# Fitting a nanobody to a RelE/StbE family toxin

A surface that mixes aromatic and aliphatic side chains with charged and amide groups poses a chemical problem: a binder must cover the nonpolar parts while compensating any polar group it strips of water. The target here, a bacterial mRNA interferase toxin of the type II toxin-antitoxin RelE/StbE family, presented such a surface across its helices and strands.

Target sequence: MTVRYSRRFRKQFQKLPVKTQLQFERRFNLFLADPRHPMLNIHALSGKYDQSLSMSVSGDVRAIFERQKDRAEILLLAIGTHSQLY

Starting nanobody sequence: QVQLVESVGGLVQPGDSLRLSCAASGPTSYLASMAWFRQVPGKEREFVSHISFLGRTYYADSVEGRFTISRDSAKRTVYLQMNTLAPEDTAAYYCAASNLFPENRGNPEEYDSWGQGTLVTVSS

The predicted pose of the binder on its target:
């Protein structure tokens, strides 16, 4: 399994408060162990992020990612509040 | 299994700089965290520095301001730039990696993979 991130994701992540960055790390560890965990609220997106998934981080902060068909690769695309992402 | 290979260390004078690198090889895998530890014979491994997959960095108090950790995610390589070296920096330096973000980044038990170590000697 590989994980990559876009330049946009990295820039957005670096602007987040440290507490939110740490919460993303905990949620991503959880996602890798149990991708169906209820706290993650994984759901498919349409429109701008068609073919992408949303994962809850904290409050209204979401991480947007793609998962390849064979589940071998994850691409982190964006992270932020609802207003920052949409 | 991921293998970690450190660059050759060296013998240097006080005040000198040295740059270590550590490359991950083997089956493609996610490396959430990479770190440097060091060990003087007869003592426990000491945390030096940590960098996450997403660029967050941490330093032990004894090296902060003198050492810089960086990472090239495309090459799965971590670097440790060591400036203003002093005799107390003499140690075997170990590269470490984990496929999870650690709860306690200074705890060696949170790292799954380790290099063989490379000796850095700062003359006294």
């Amino acid at each position: 399994m590989t994980v990559r991130y876009s330049r946009r994701f990295r820039k957005q992540f670096q602007k987040l408060p440290v507490k939110t960055q740490l919460q993303f790390e905990r949620r991503f560890n959880l996602f890798l162990a149990d991708p169906r965990h209820p706290m993650l609220n994984i759901h498919a997106l349409s429109g701008k992020y068609d073919q992408s998934l949303s994962m809850s981080v904290s409050g209204d902060v979401r991480a947007i990612f793609e998962r390849q068909k064979d589940r071998a690769e994850i691409l982190l695309l964006a992270i932020g509040t609802h207003s920052q992402l949409y | 299994q991921v293998q970690l290979v450190e660059s050759v260390g060296g013998l240097v004078q006080p005040g000198d700089s040295l740059r270590l690198s550590c490359a991950a090889s083997g089956p493609t895998s996610y490396l959430a965290s990479m770190a440097w530890f060091r060990q003087v014979p007869g003592k426990e491994r000491e945390f030096v520095s940590h960098i996450s997959f997403l660029g967050r960095t941490y330093y032990a108090d004894s090296v902060e301001g003198r050492f810089t950790i960086s990472r090239d995610s495309a090459k799965r390589t971590v670097y440790l730039q060591m400036n203003t070296l002093a005799p107390e920096d003499t140690a075997a330096y170990y590269c470490a990696a984990s496929n999870l973000f650690p709860e306690n980044r200074g705890n060696p038990e949170e790292y799954d993979s380790w290099g063989q170590g490379t000796l850095v000697t700062v003359s006294s």

All structures and binding outcomes were computed, and none was tested by experiment. Numbering is sequential along each chain and follows no antibody scheme.

In the starting model, the binder's CDR1 lay against the target's N-terminus. CDR2 covered target Tyr5, Phe9, Phe13 and Phe24 and reached Gln21 and Glu25, while CDR3 met the target's helical Glu25, Phe28 and Asn29. A script made each mutant from the best design so far, called the current lead.

## CDR2 and CDR1 on the nonpolar surface

For Leu54 to Phe with Tyr58 to Phe, the predicted binding verdict was strongly favorable. In CDR2, Leu54 had rested against target Tyr5, Phe9, Phe13 and Phe24. Phe54 kept these partners and reached target Leu76, plausibly filling the aromatic cluster more completely. Position 58 gave up a glancing contact with target Leu22, and binder Arg56 picked up target Val18. Both edits were carried forward, their separate contributions unresolved.

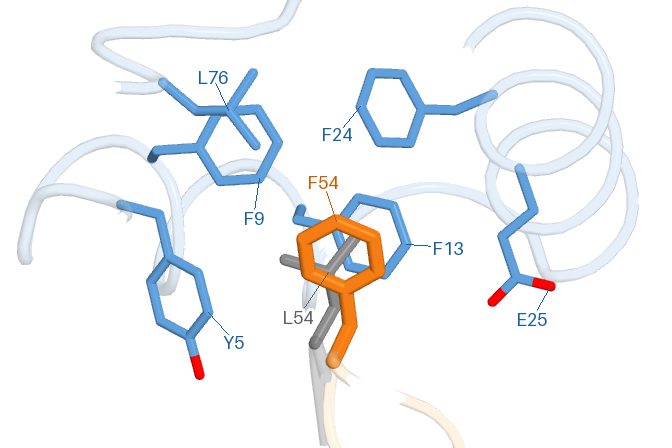
Leu54 to Phe, with the old side chain gray, the new one orange, and target Tyr5, Phe9, Phe13, Phe24, Glu25 and Leu76 blue. Only one of the repeated predictions is pictured each time, with dashes for its possible hydrogen bonds; a bond that most other predictions lack is treated as absent in the text.

When binding was modelled for Tyr30 to Phe, the result was a gain over the current lead. This CDR1 ring stayed against target Val3, Phe28 and Leu32 but left Met1, and such nonpolar neighbors probably had little to offer a hydroxyl. Elsewhere, binder Arg56 moved from target Val18 to Leu22 and Glu25, forming the Glu25 salt bridge also seen at the start. The edit was kept.

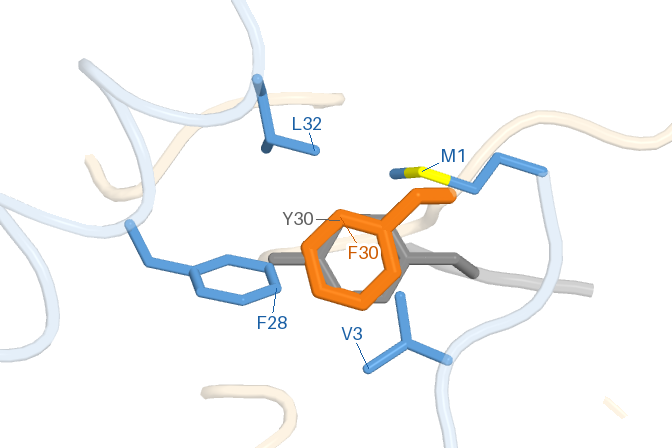
Tyr30 to Phe beside target Met1, Val3, Phe28 and Leu32.

## CDR3 on the helix, with CDR2 alongside

Judged against the current lead, Phe101 to Tyr conferred greatly diminished predicted binding. Phe101 of CDR3 had lain across target Glu25, Phe28 and Asn29, with a backbone hydrogen bond to Asn29. The mutant could not be placed reliably on the target, so poor accommodation of the added hydroxyl was only a possible explanation.

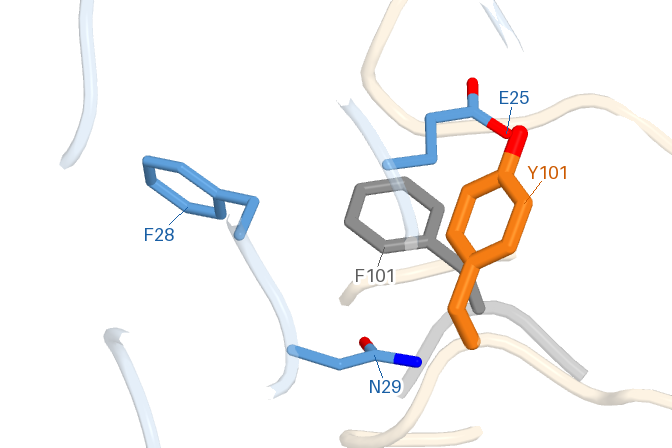
Phe101 to Tyr, overlaid on the earlier design's pose, with target Glu25, Phe28 and Asn29.

The binder bearing Phe101 to Asn was predicted to engage the target far less tightly than the current lead. No dependable binding geometry emerged. A short polar amide presumably could not replace the broad face that the ring had presented to the helix.

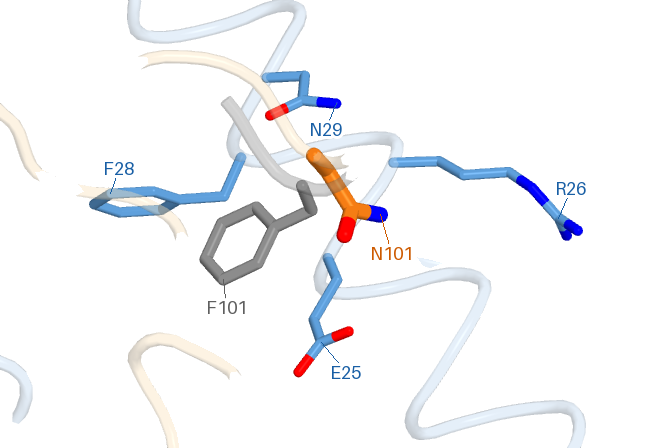
Phe101 to Asn, overlaid on the earlier design's pose, with target Glu25, Arg26, Phe28 and Asn29.

With Phe54 to Ile and Phe101 to Leu, expected affinity was sharply lowered relative to the current lead. In that lead, Phe54 touched target Phe28 as well as its earlier partners, so the two binder rings shared a neighbor. The mutant's placement was uncertain, but the result suggested that hydrophobicity alone was insufficient at one or both positions.

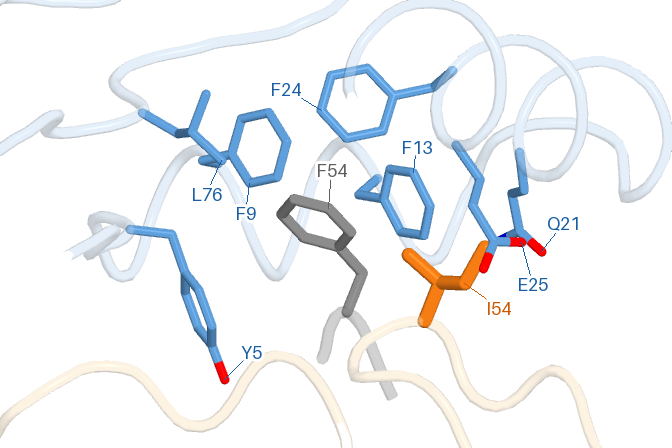
Phe54 to Ile among target residues including Tyr5, Phe9, Phe13, Phe24 and Leu76.

The computed reading on Ser52 to Leu with Phe54 to Ala was a large loss in affinity. Leucine lacked the hydroxyl of CDR2's Ser52, which had hydrogen-bonded to target Glu25, and alanine offered the aromatic cluster only a methyl group. Either change could have been responsible, and no trustworthy complex was obtained.

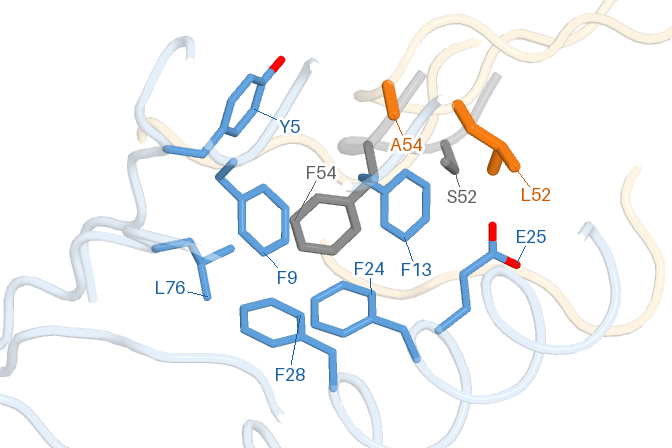
Phe54 to Ala and Ser52 to Leu with target Tyr5, Phe9, Phe13, Phe24, Glu25, Phe28 and Leu76.

For Phe101 to Ile, the predicted verdict was strongly unfavorable. Ile101 still touched target Glu25 and kept the backbone hydrogen bond to Asn29, but it no longer packed against Phe28 or Asn29. The hydrogen bond thus appeared insufficient without a flat ring spanning the helix surface.

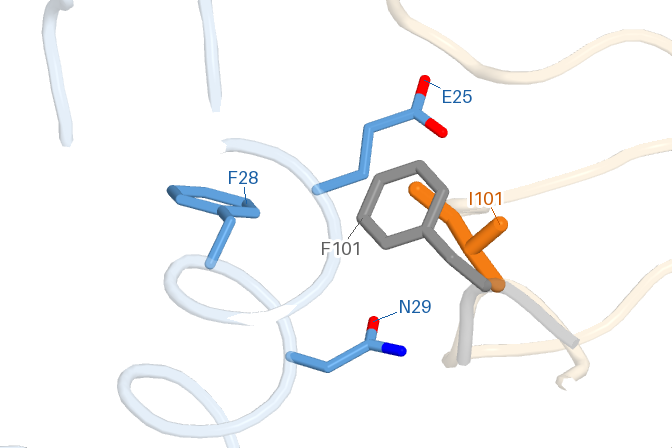
Phe101 to Ile beside target Glu25, Phe28 and Asn29.

## CDR2 between strand and helix

Binding was computed for Phe53 to His with Phe54 to Leu, and the result was a large loss relative to the current lead. Phe53 had covered target Val3 and Tyr5; the more polar histidine stayed on Tyr5 and hydrogen-bonded to it, but left Val3. Leu54 fell short of target Phe28 and Leu76. Target Glu25 also lost its hydrogen bond from binder Ser52 and its packing with binder Arg56. The new polar contact apparently did not repay these losses.

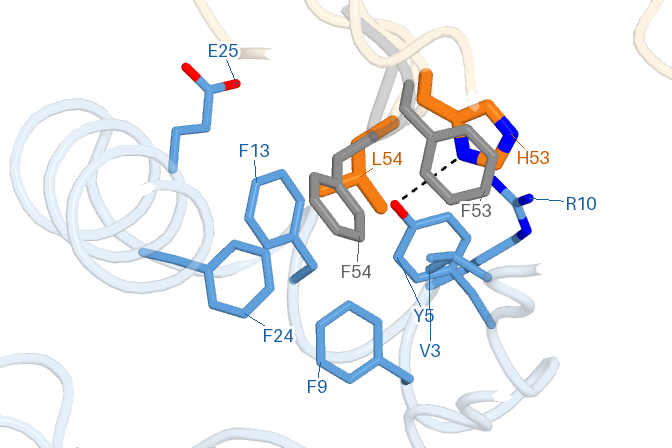
Phe54 to Leu and Phe53 to His among target residues including Val3, Tyr5, Phe9, Phe13 and Phe24.

Judged against the current lead, Arg56 to Leu conferred improved predicted binding. Arginine had touched target Phe13, Gln21, Leu22 and Glu25, hydrogen-bonding to Gln21 and forming a salt bridge with Glu25. Leucine kept only the packing with Gln21 and Leu22, while binder Phe58 settled onto target Leu22 and binder Glu103 onto target Arg26. The polar bonds may have been worth little once the cost of desolvating arginine was paid. This mutant became the current lead.

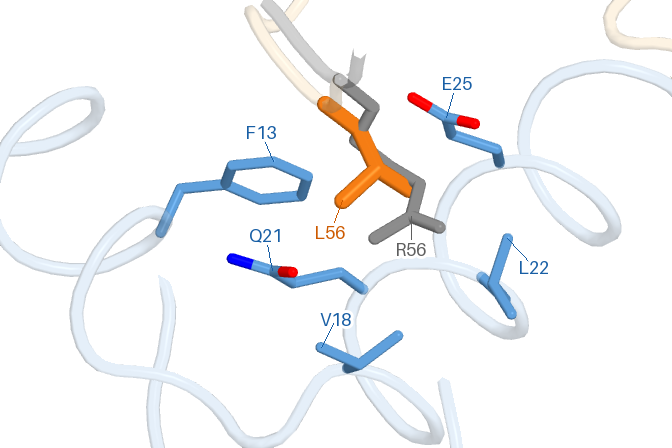
Arg56 to Leu with target Phe13, Val18, Gln21, Leu22 and Glu25.

The binder bearing Leu56 to Asn and Arg105 to Leu was expected to hold the target much less tightly than the current lead. Asn56, similar to leucine in size but polar, merely grazed target Gln21, Leu22 and Glu25. In CDR3, position 105 lost a faint contact with target Leu22, and the binder's framework Lys75 let go of target Tyr5. Poorer packing at position 56 was a plausible cause, though it was not isolated.

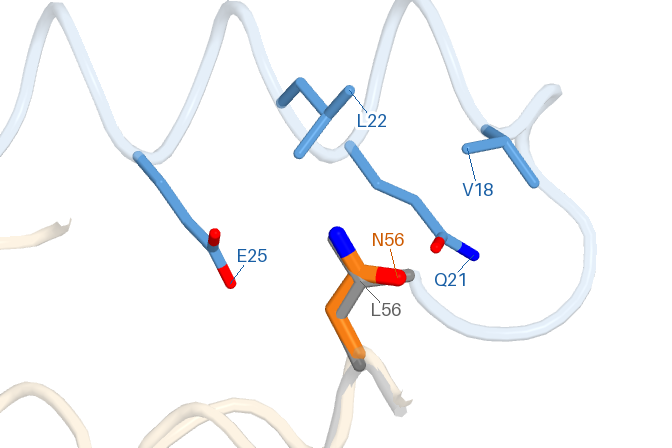
Leu56 to Asn with target Val18, Gln21, Leu22 and Glu25.

## Contacts across the three loops

With Phe53 to Gly and Phe101 to Ala, modelled affinity fell far below that of the current lead. The edits removed one ring from target Val3 and Tyr5 and another from target Glu25, Phe28 and Asn29. No reliable arrangement was found, consistent with losing support on both strand and helix.

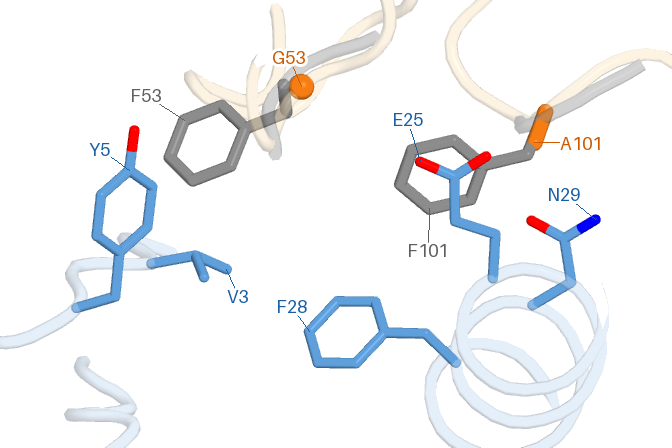
Phe101 to Ala and Phe53 to Gly, overlaid on the earlier design's pose, with target Val3, Tyr5, Glu25, Phe28 and Asn29.

The reading on Phe30 to Ser with Ser52 to Leu was a large predicted loss in affinity. Serine was probably too small and polar to cover target Val3, Phe28 and Leu32, and the leucine side chain could not hydrogen-bond to target Glu25. The complex was too uncertain to show which mattered more.

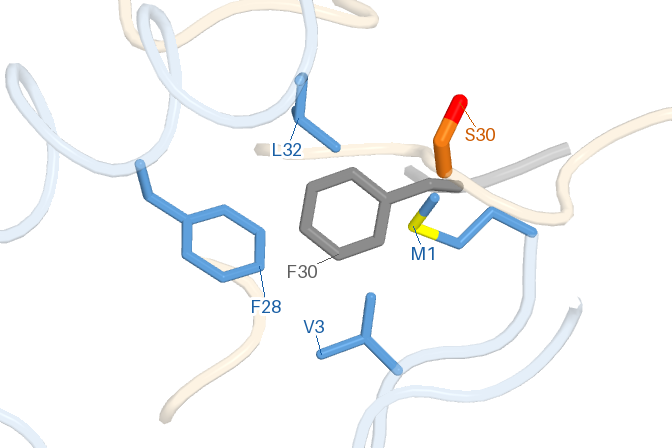
Phe30 to Ser, overlaid on the earlier design's pose, with target Met1, Val3, Phe28 and Leu32.

For Ser52 to Lys with Leu100 to Thr, the computed verdict was strongly unfavorable. Lys52 replaced the hydrogen bond to target Glu25 with a salt bridge, and binder Phe30 gained a backbone hydrogen bond with target Met1. However, Thr100 only brushed target Asn29, where leucine had packed, and Leu32. Binder Phe54 also left target Phe28, and binder Leu56 left target Gln21 and Leu22. The long lysine may have displaced CDR2, although the CDR3 edit could also have contributed.

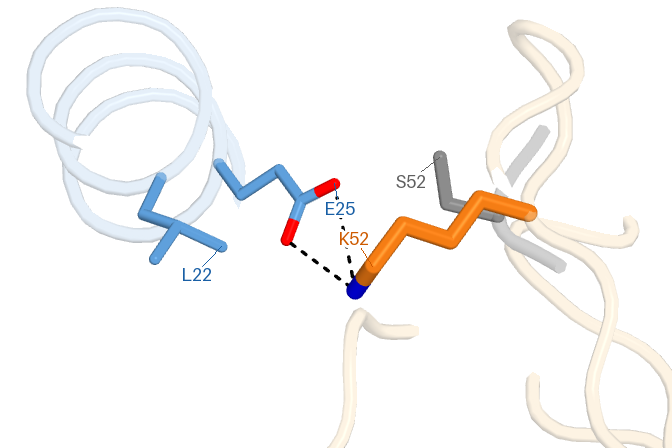
Ser52 to Lys beside target Leu22 and Glu25.

When binding was modelled for Asn99 to Val, the result was approximate parity with the current lead. Both side chains at this CDR3 position only skimmed target Leu32, which probably explained the indifference. Binder Lys75 lost its packing against target Tyr5, and the edit was not retained.

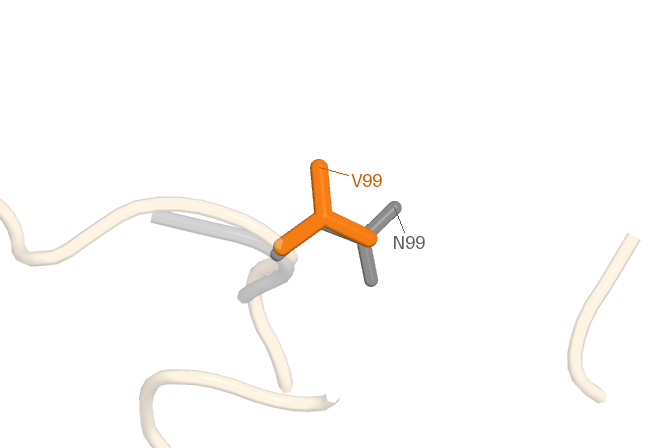
Asn99 to Val, with no target residue near enough to be drawn.

Judged against the current lead, Leu56 to Val with Phe101 to Trp conferred much weaker predicted binding. Trp101 preserved the phenylalanine's contacts and added a hydrogen bond to target Glu25. The shorter Val56 kept target Gln21 but exchanged Leu22 for Phe13. Packing also disappeared between binder Glu103 and target Arg26, and between binder Lys75 and target Tyr5. These changes did not clearly account for so large a loss or assign it to either edit.

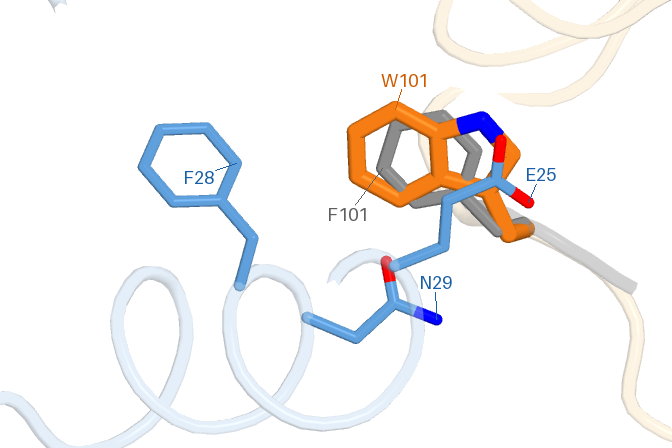
Phe101 to Trp beside target Glu25, Phe28 and Asn29.

The binder bearing Phe54 to Pro was predicted to engage the target far less tightly than the current lead. Proline retained target Phe13 and Phe24 but lost Tyr5, Phe9, Phe28 and Leu76. Although binder Phe53 gained target Arg4, binder Lys75 left target Tyr5 and binder Glu103 stopped packing against target Arg26. Proline probably underfilled the cluster and may also have distorted the loop.

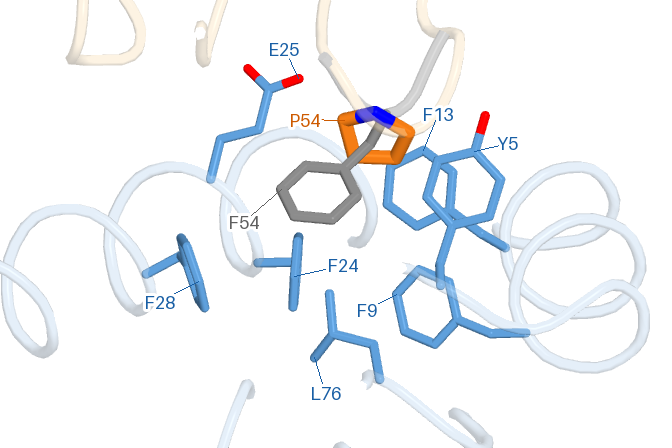
Phe54 to Pro with target Tyr5, Phe9, Phe13, Phe24, Glu25, Phe28 and Leu76.

## The interface as a whole

The best design combined Tyr30 to Phe, Leu54 to Phe, Arg56 to Leu and Tyr58 to Phe. Its interface was modelled with confidence, and its predicted binding was far better than that of the starting nanobody.

Final sequence: QVQLVESVGGLVQPGDSLRLSCAASGPTSFLASMAWFRQVPGKEREFVSHISFFGLTFYADSVEGRFTISRDSAKRTVYLQMNTLAPEDTAAYYCAASNLFPENRGNPEEYDSWGQGTLVTVSS

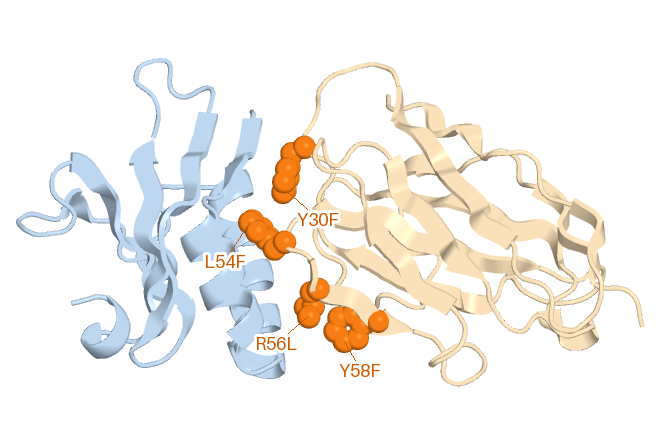
The whole final complex, with the target pale blue, the binder pale orange and the side chains that differ from the start as orange spheres.

The predictions favored a binder that met this target with phenylalanine rings: Phe54 in the aromatic cluster, reaching target Phe28 and Leu76; Phe101 across target Glu25, Phe28 and Asn29; and Phe30 on target Val3, Phe28 and Leu32. They also preferred leucine to arginine at binder position 56, beside target Gln21 and Leu22. Paired edits gave less direct support for keeping binder Phe53 on the strand, a small hydrogen-bonding Ser52 beside target Glu25, and Leu100 against target Asn29. Binder Phe58, Lys75 and Glu103 completed the interface at target Leu22, Tyr5 and Arg26 respectively, though their individual worth was untested.

The predictions argued against tyrosine, asparagine or isoleucine at binder position 101, and against every mutant that gave up the aromatic ring at 54. They likewise disfavored mutants that gained a hydrogen bond or salt bridge at an edited position while surrendering packing.